# Shaping a minibinder for a Chlamydiota phasin domain

The target is a phasin domain-containing protein from Chlamydiota, possibly just one domain of it. Its site comprises two helical stretches and a loop near the N-terminus.

Target sequence: MEPVNPNQPPSYNQEFNQSVELFAKSFQGYQEAGFDAQKRQYEKVMNESLTIMKQAAGAMVNSHLQNLRNQLSDDLGKYMQHPDASTKAKIQEDINQLRNSSH

Starting minibinder, 85 residues: SDELEAEVDALIEEFVDEFLEETSPGASPEEVERRREQLIARSRSRVRRDAAEAYRAVARIFGGEMSPSLRRAFVRYTFLAAVSQ

The two are predicted to dock like this:
């Protein structure tokens, strides 16, 4: 366990990392889904993952991770309005930054 | 564990019912029940396995447990992956 802040419970960093990976998997599932109902369900998982990231980064008092998570959330919102290749690539880069910035 | 499998089974039933409400708004009760049985049958084994593996990995690495919120999101993902085929 690698607490970033003395007040952090032992699992917050791992919870953040797992929610990033779950977001990434759900984004892939969303793109591959053949039905709108499946897409909506993958969107639920993505939003749940973003909420968990927010809570974990907040508990770690880690403003860098908070900012990266907020960037991912904003880019997802743009993608949902206008799915295009550039916003998809931005989301992929956001995920990579989150992976590289967390332990 | 038996508690873990019971939790997973309850979540699968919840997510099946959500999925059917979104995908079958006009279906007869008989068709809804048939689809329900199909979705449970298609997903239970994979979801139990994948959830148990994920829960064990967290316990092994950190000595803790996956949070209830993360468990719920993970089970939803694995259910969707199982029924998307």
């Amino acid at each position: 366990m690698e607490p970033v802040n003395p007040n952090q419970p032992p699992s917050y960093n791992q919870e953040f990392n797992q929610s990033v990976e779950l977001f990434a998997k759900s984004f892939q599932g969303y793109q591959e889904a053949g039905f709108d109902a499946q897409k909506r369900q993958y969107e639920k998982v993505m939003n749940e993952s973003l909420t968990i990231m927010k809570q974990a980064a907040g508990a770690m008092v880690n403003s860098h991770l908070q900012n990266l998570r907020n960037q991912l959330s904003d880019d997802l919102g743009k993608y949902m309005q206008h799915p295009d290749a550039s916003t998809k690539a931005k989301i992929q880069e956001d995920i990579n930054q989150l992976r590289n910035s967390s332990h | 564990s038996d508690e873990l499998e019971a939790e997973v089974d309850a979540l699968i039933e919840e997510f099946v019912d959500e999925f059917l409400e979104e995908t079958s708004p006009g279906a007869s009760p008989e068709e809804v029940e048939r689809r329900r049985e199909q979705l449970i049958a298609r997903s239970r084994s994979r979801v139990r396995r994948d959830a148990a593996e994920a829960y064990r990995a967290v316990a092994r690495i950190f000595g803790g447990e996956m949070s209830p919120s993360l468990r719920r999101a993970f089970v939803r993902y694995t259910f969707l992956a199982a029924v998307s085929q």

All structures and outcomes here come from computation, not from experiment. A script chooses replacements in the binder, and each trial is compared with the template, the best design so far.

## The binder's loop and neighboring helices

Problem: Binder loop residue S67 hydrogen bonds to target E15, and V83 on helix 3 grazes target Q38. What does S67D/V83H do?

Solution: It ranks far worse. H83 gains a backbone hydrogen bond with target Q38, but D67 puts a negative charge beside target E15, and repulsion probably dominates.

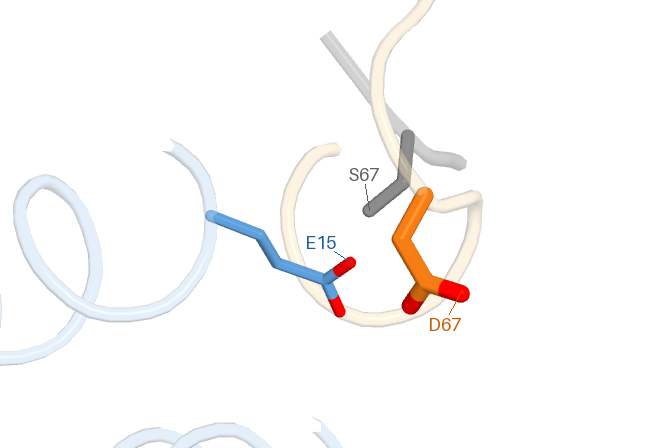
S67D beside target E15, with the old side chain gray, the new one orange and the target blue. Here and below, any dashes link polar atoms that lie close in one sampled model; a bond that most other predictions lack is treated as absent in the text.

Problem: E22 on binder helix 1 forms salt bridges with target R40 and K44, while A81 on helix 3 brushes target Y42. How does E22L/A81G fare?

Solution: The predicted effect is negative. L22 rests against target A37 and Q41, which apparently cannot compensate for the lost charge pairs. Glycine may also loosen helix 3.

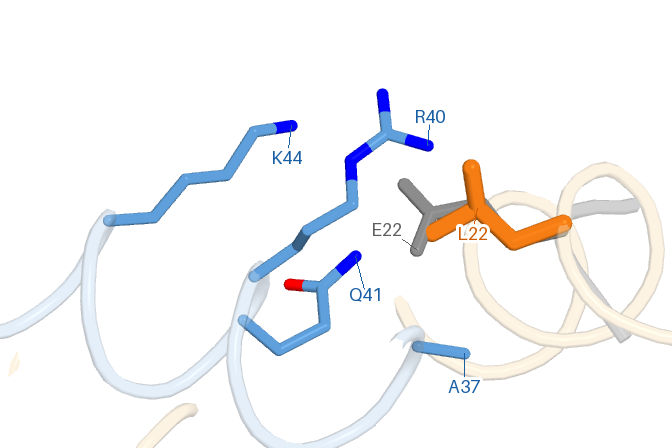
E22L with target A37, R40, Q41 and K44.

Problem: In the binder's loop, G64 has no lasting contact and S67 bonds to target E15. Y77 on helix 3 lies against target L22, K25, S26 and Y42. What about G64S/S67T/Y77D?

Solution: The design ranks far lower and cannot be placed reliably on the target. A plausible cause is trading a large ring for a small charge in a partly hydrophobic patch.

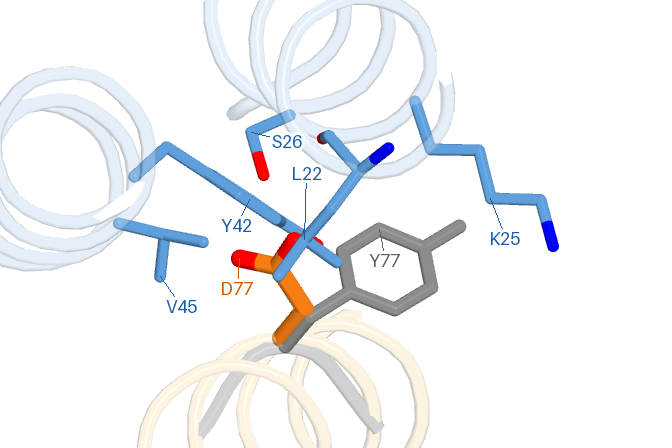
Y77D laid onto the template's pose, with target L22, K25, S26, Y42 and V45.

Problem: Binder S67 bonds to target E15, and A73 on helix 3 touches target E48. What follows from S67R/A73F?

Solution: The pair is predicted to be very damaging. No dependable arrangement emerges, so contacts cannot explain why, though both new side chains need more room.

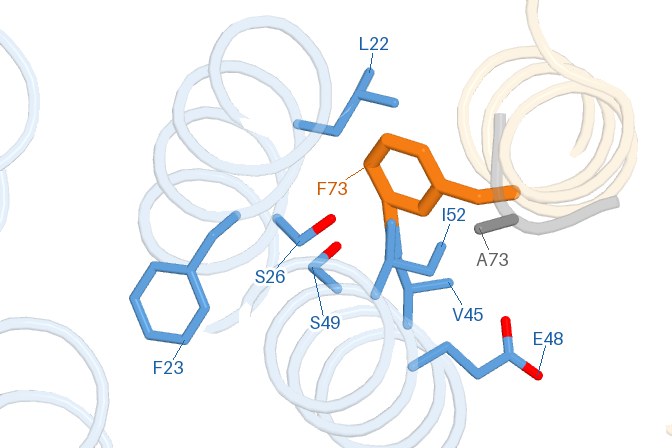
A73F among target residues including L22, V45, E48 and I52.

Problem: D50 and A57 on binder helix 2 make no consistent contact with the target. Does D50E/A57Y matter?

Solution: It ranks better and becomes the template. Neither new residue engages the target, although binder S67 gains a backbone hydrogen bond with target E15. The benefit is presumably indirect.

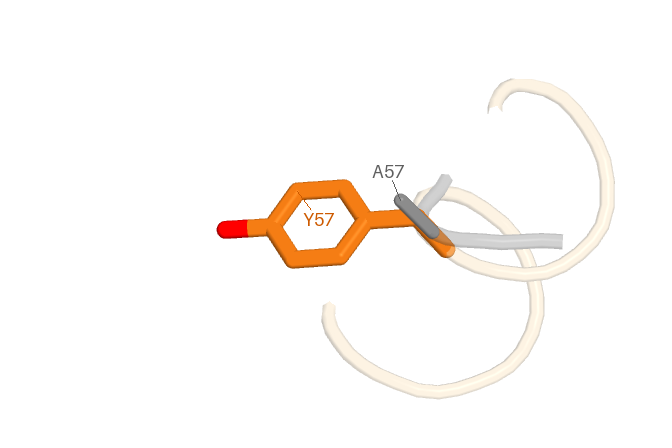
A57Y, with no target residue close enough to draw.

## Helix 3 and its flanks

Problem: On binder helix 3, A73 touches target E48, F74 skims target L22, and L80 meets target Q41 and Y42. Where does A73Y/F74Y/L80A rank?

Solution: About level, so the template stays. The binder shifts: Y73 also reaches target I52, Y74 settles on target L22, and A80 adds a backbone hydrogen bond with target Q38. Binder S67 loses its backbone bond, so gains and losses may cancel.

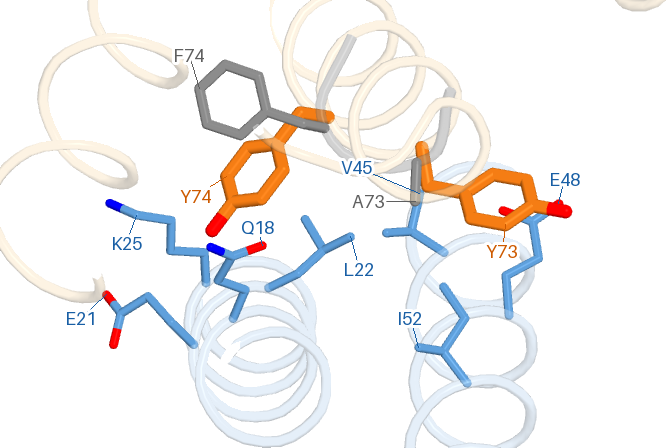
A73Y/F74Y with target residues including L22, E48 and I52.

Problem: Binder loop residue E65 grazes target P10 and E15, while Y77 covers target L22, K25, S26, Y42 and V45. What does E65D/Y77F do?

Solution: The modelled interaction gets much weaker. F77 loses target V45, D65 only brushes target S11, and binder S67 loses its backbone bond. Either the missing hydroxyl or the shorter acid could be responsible.

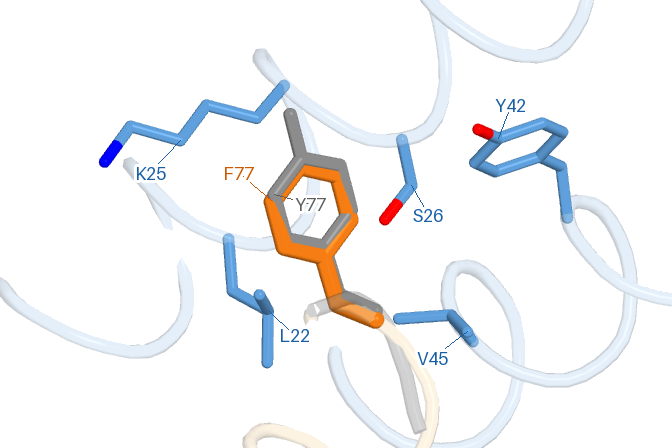
Y77F with target L22, K25, S26, Y42 and V45.

Problem: F19 on binder helix 1 leans on target Q38, and loop residue G64 has no steady partner. How does F19Y/G64S compare?

Solution: It ranks higher, and both replacements carry forward. Y19 keeps its packing and adds a hydrogen bond to target Q38, while S64 reaches target P10. Tyrosine's hydroxyl plausibly suits the glutamine, though either replacement may contribute.

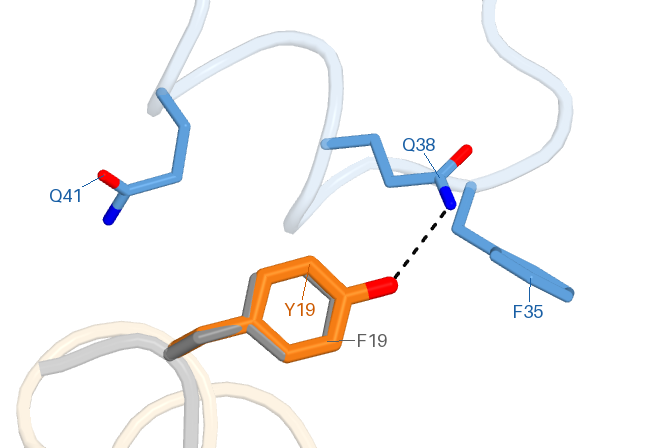
F19Y with target F35, Q38 and Q41.

Problem: Binder S67 now touches target P10 and bonds to target E15. L70 on helix 3 contacts target E15, Q18 and I52. What comes of S67Q/L70I?

Solution: The predicted effect is strongly negative. Q67 trades the bonds with target E15 for a backbone bond with target Q18, I70 meets target Q18, S19 and I52, and binder F62 leaves target Q14. The longer glutamine may displace the loop.

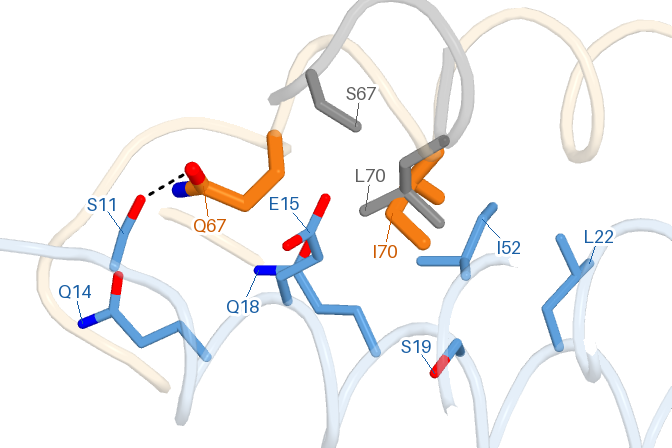
S67Q/L70I with target residues including S11, E15, Q18, S19 and I52.

Problem: Binder L70 sits against target E15, Q18 and I52, and Y77 fills the patch around target L22 and Y42. What about L70H/Y77E?

Solution: It ranks far worse, with no trustworthy placement. Polar replacements probably give up too much hydrophobic packing, echoing the earlier acid at position 77.

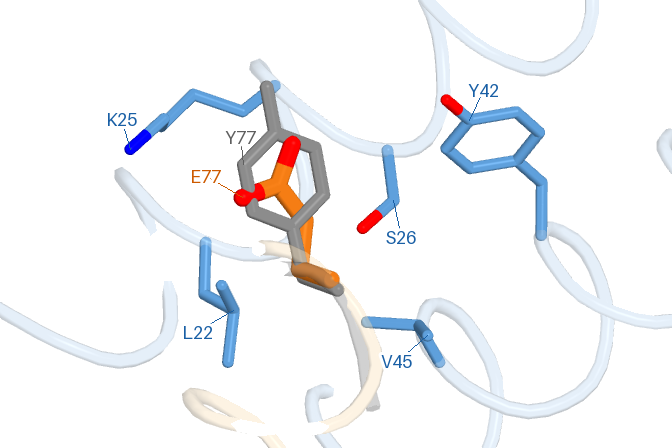
Y77E with target L22, K25, S26, Y42 and V45.

Problem: Binder Y19 hydrogen bonds to target Q38, as S67 does to target E15. How does Y19F/S67D fare?

Solution: Much lower in rank. Both positions still touch their partners but lose the hydrogen bonds, and D67 again probably repels target E15.

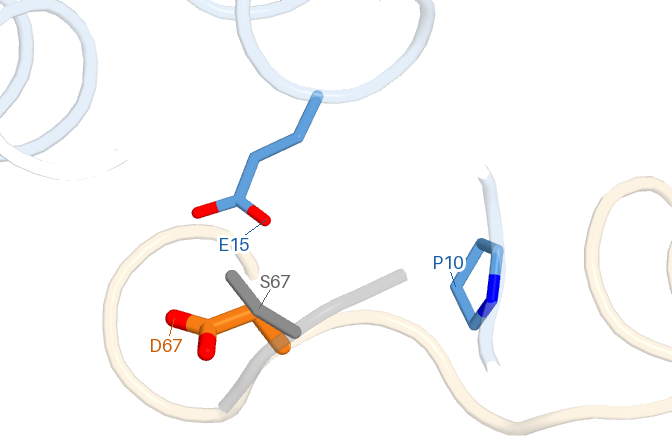
S67D with target P10 and E15.

## Charged edges and the helical face

Problem: E18 on binder helix 1 forms a salt bridge with target K44, and R72 on helix 3 just reaches target E48. What does E18R/R72L do?

Solution: It is predicted to be highly damaging. R18 lies against target F35, L72 has no stable contact, and binder E22 loses its bridge to target R40. A positive charge likely suits this basic patch poorly.

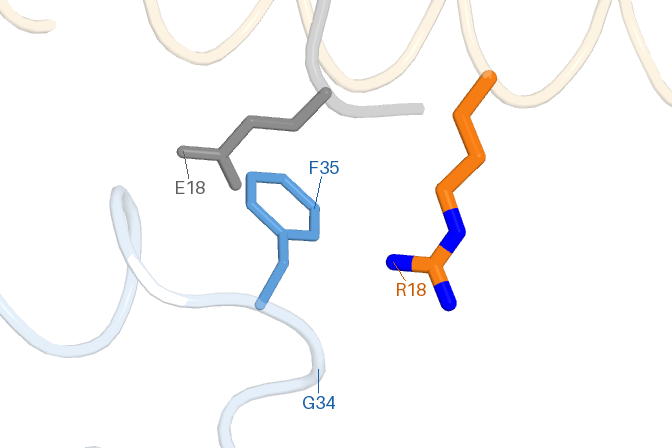
E18R with target G34 and F35, the old binder laid onto the new pose.

Problem: Binder E65 now touches target N7 and pairs backbones with target Q8, while L70 meets target E15, Q18 and I52. Where does E65D/L70R land?

Solution: It ranks far worse, despite a salt bridge from R70 to target E15. D65 loses the backbone pairing, and partly burying arginine may cost more than the bridge returns.

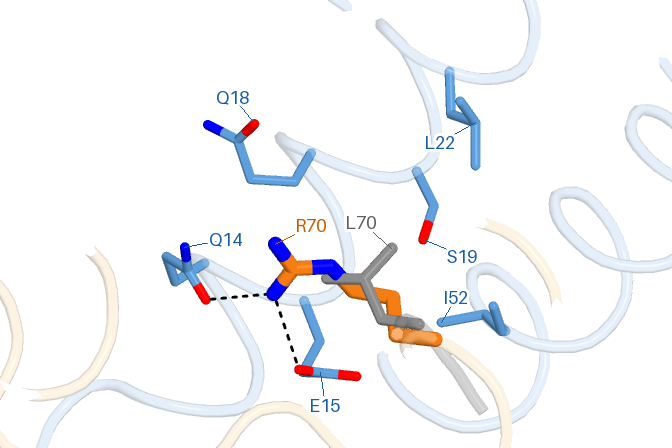
L70R with target residues including E15, Q18, L22 and I52.

Problem: V58 on binder helix 2 rests on target Q14, and F74 lightly touches target L22. What happens with V58L/F74Y?

Solution: The modelled interaction weakens sharply. L58 only grazes target Q18, Y74 gains nothing, and binder S67 and L70 each lose a contact with target E15. Since F74Y appeared in a tolerated combination, V58L is the likelier cause, though it is not isolated.

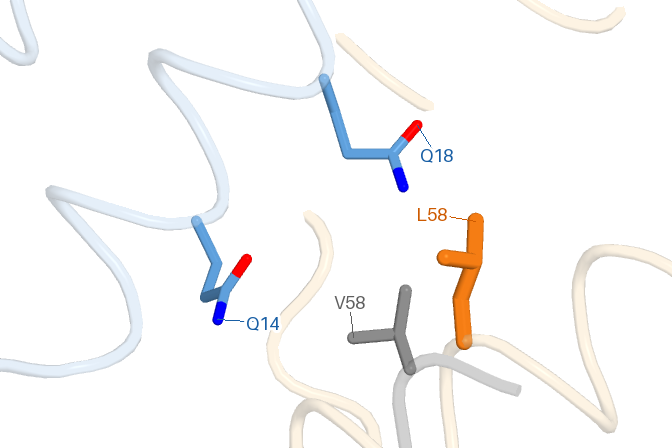
V58L with target Q14 and Q18.

Problem: Binder E22 pairs with target R40, and S67 contacts target P10 and E15. How does E22D/S67D compare?

Solution: It ranks far lower. D22 touches target A37 and hydrogen bonds to target Q41, seemingly too short to keep the salt bridge. D67 again brings like charges together at target E15.

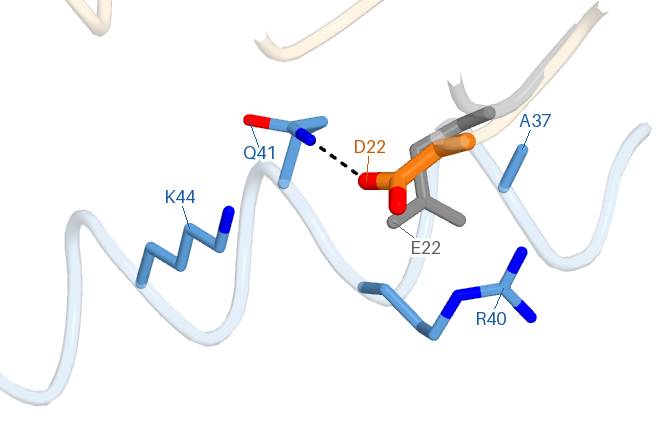
E22D with target A37, R40, Q41 and K44.

Problem: Binder Y77 spans target L22, K25, S26, Y42 and V45, with L80 nearby on target Q41 and Y42. What results from Y77T/L80F?

Solution: The predicted effect is strongly negative, and the binder's position becomes uncertain. Threonine probably cannot fill the ring's space, and phenylalanine may crowd position 80.

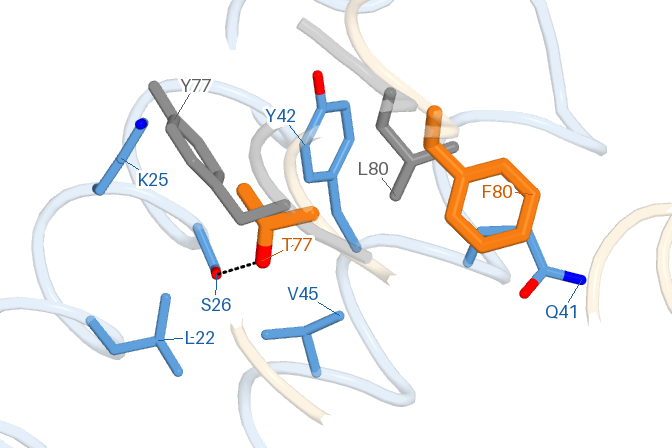
Y77T/L80F with target L22, K25, S26, Q41, Y42 and V45.

Problem: F62 on binder helix 2 touches target Q14, L70 meets target E15, Q18 and I52, and L80 meets target Q41 and Y42. What does F62Y/L70F/L80T do?

Solution: It is predicted to be advantageous and becomes the template. Y62 stays on target Q14, F70 spans target Q18, L22 and I52, and T80 adds target Q38. Binder E18 and S64 gain hydrogen bonds, while Y19 and S67 each lose one. The ring at 70 may better cover hydrophobic surface, and threonine may suit the glutamines, but their contributions cannot be separated.

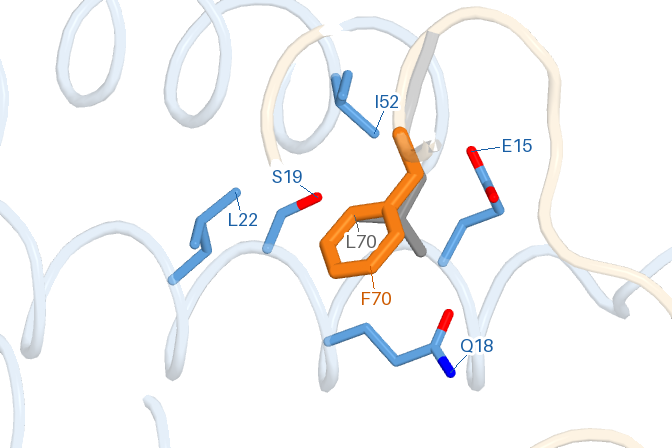
L70F with target E15, Q18, S19, L22 and I52.

Problem: Binder Y62 touches target Q14, and E65 pairs backbones with target P6 and Q8. R76 on helix 3 bonds to target Q41 and bridges to E48, close to the target's positive K44. What about Y62M/E65D/R76M?

Solution: It ranks worse. M76 keeps packing against target K44, V45 and E48 but loses the polar bonds, M62 makes only glancing contact, and D65 releases the target's loop. These losses probably outweigh any relief of repulsion.

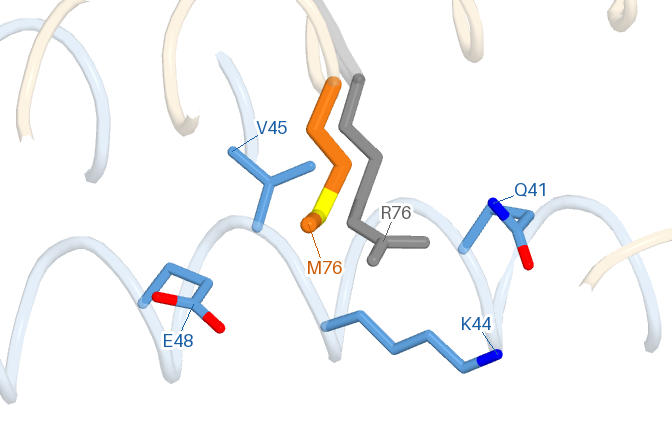
R76M with target Q41, K44, V45 and E48.

## The whole interface

The best design carries F19Y/D50E/A57Y/F62Y/G64S/L70F/L80T. It ranks far better than the start, and its interface is predicted with confidence.

Final sequence: SDELEAEVDALIEEFVDEYLEETSPGASPEEVERRREQLIARSRSRVRREAAEAYRYVARIYGSEMSPSFRRAFVRYTFTAAVSQ

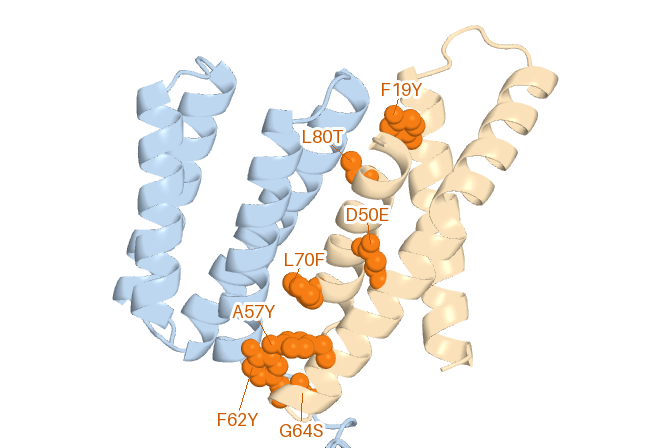
The final complex, with the target pale blue, the binder pale orange and side chains that differ from the start as orange spheres.

The predictions favor a binder whose helix 3 lays aromatic rings across the target's helices: F70 against target Q18, L22 and I52, and Y77 against target L22, Y42 and V45. Alongside them, binder R76 pairs with target E48, and a compact T80 fits by target Q38 and Q41.

On binder helix 1, they favor glutamates at 18 and 22 facing target K44 and R40, with tyrosine at 19 on target Q38. At the other end, they favor an aromatic at 62 and serine at 64 by target Q14, glutamate at 65 along the target's loop, and serine at 67 bonding to target E15.

Because replacements always come in groups, single-position lessons remain inferences. With that caution, the predictions argue against acidic or bulky residues at 67, acidic or small ones at 77, polar ones at 70, and shortening or removing the glutamates at 18, 22 and 65.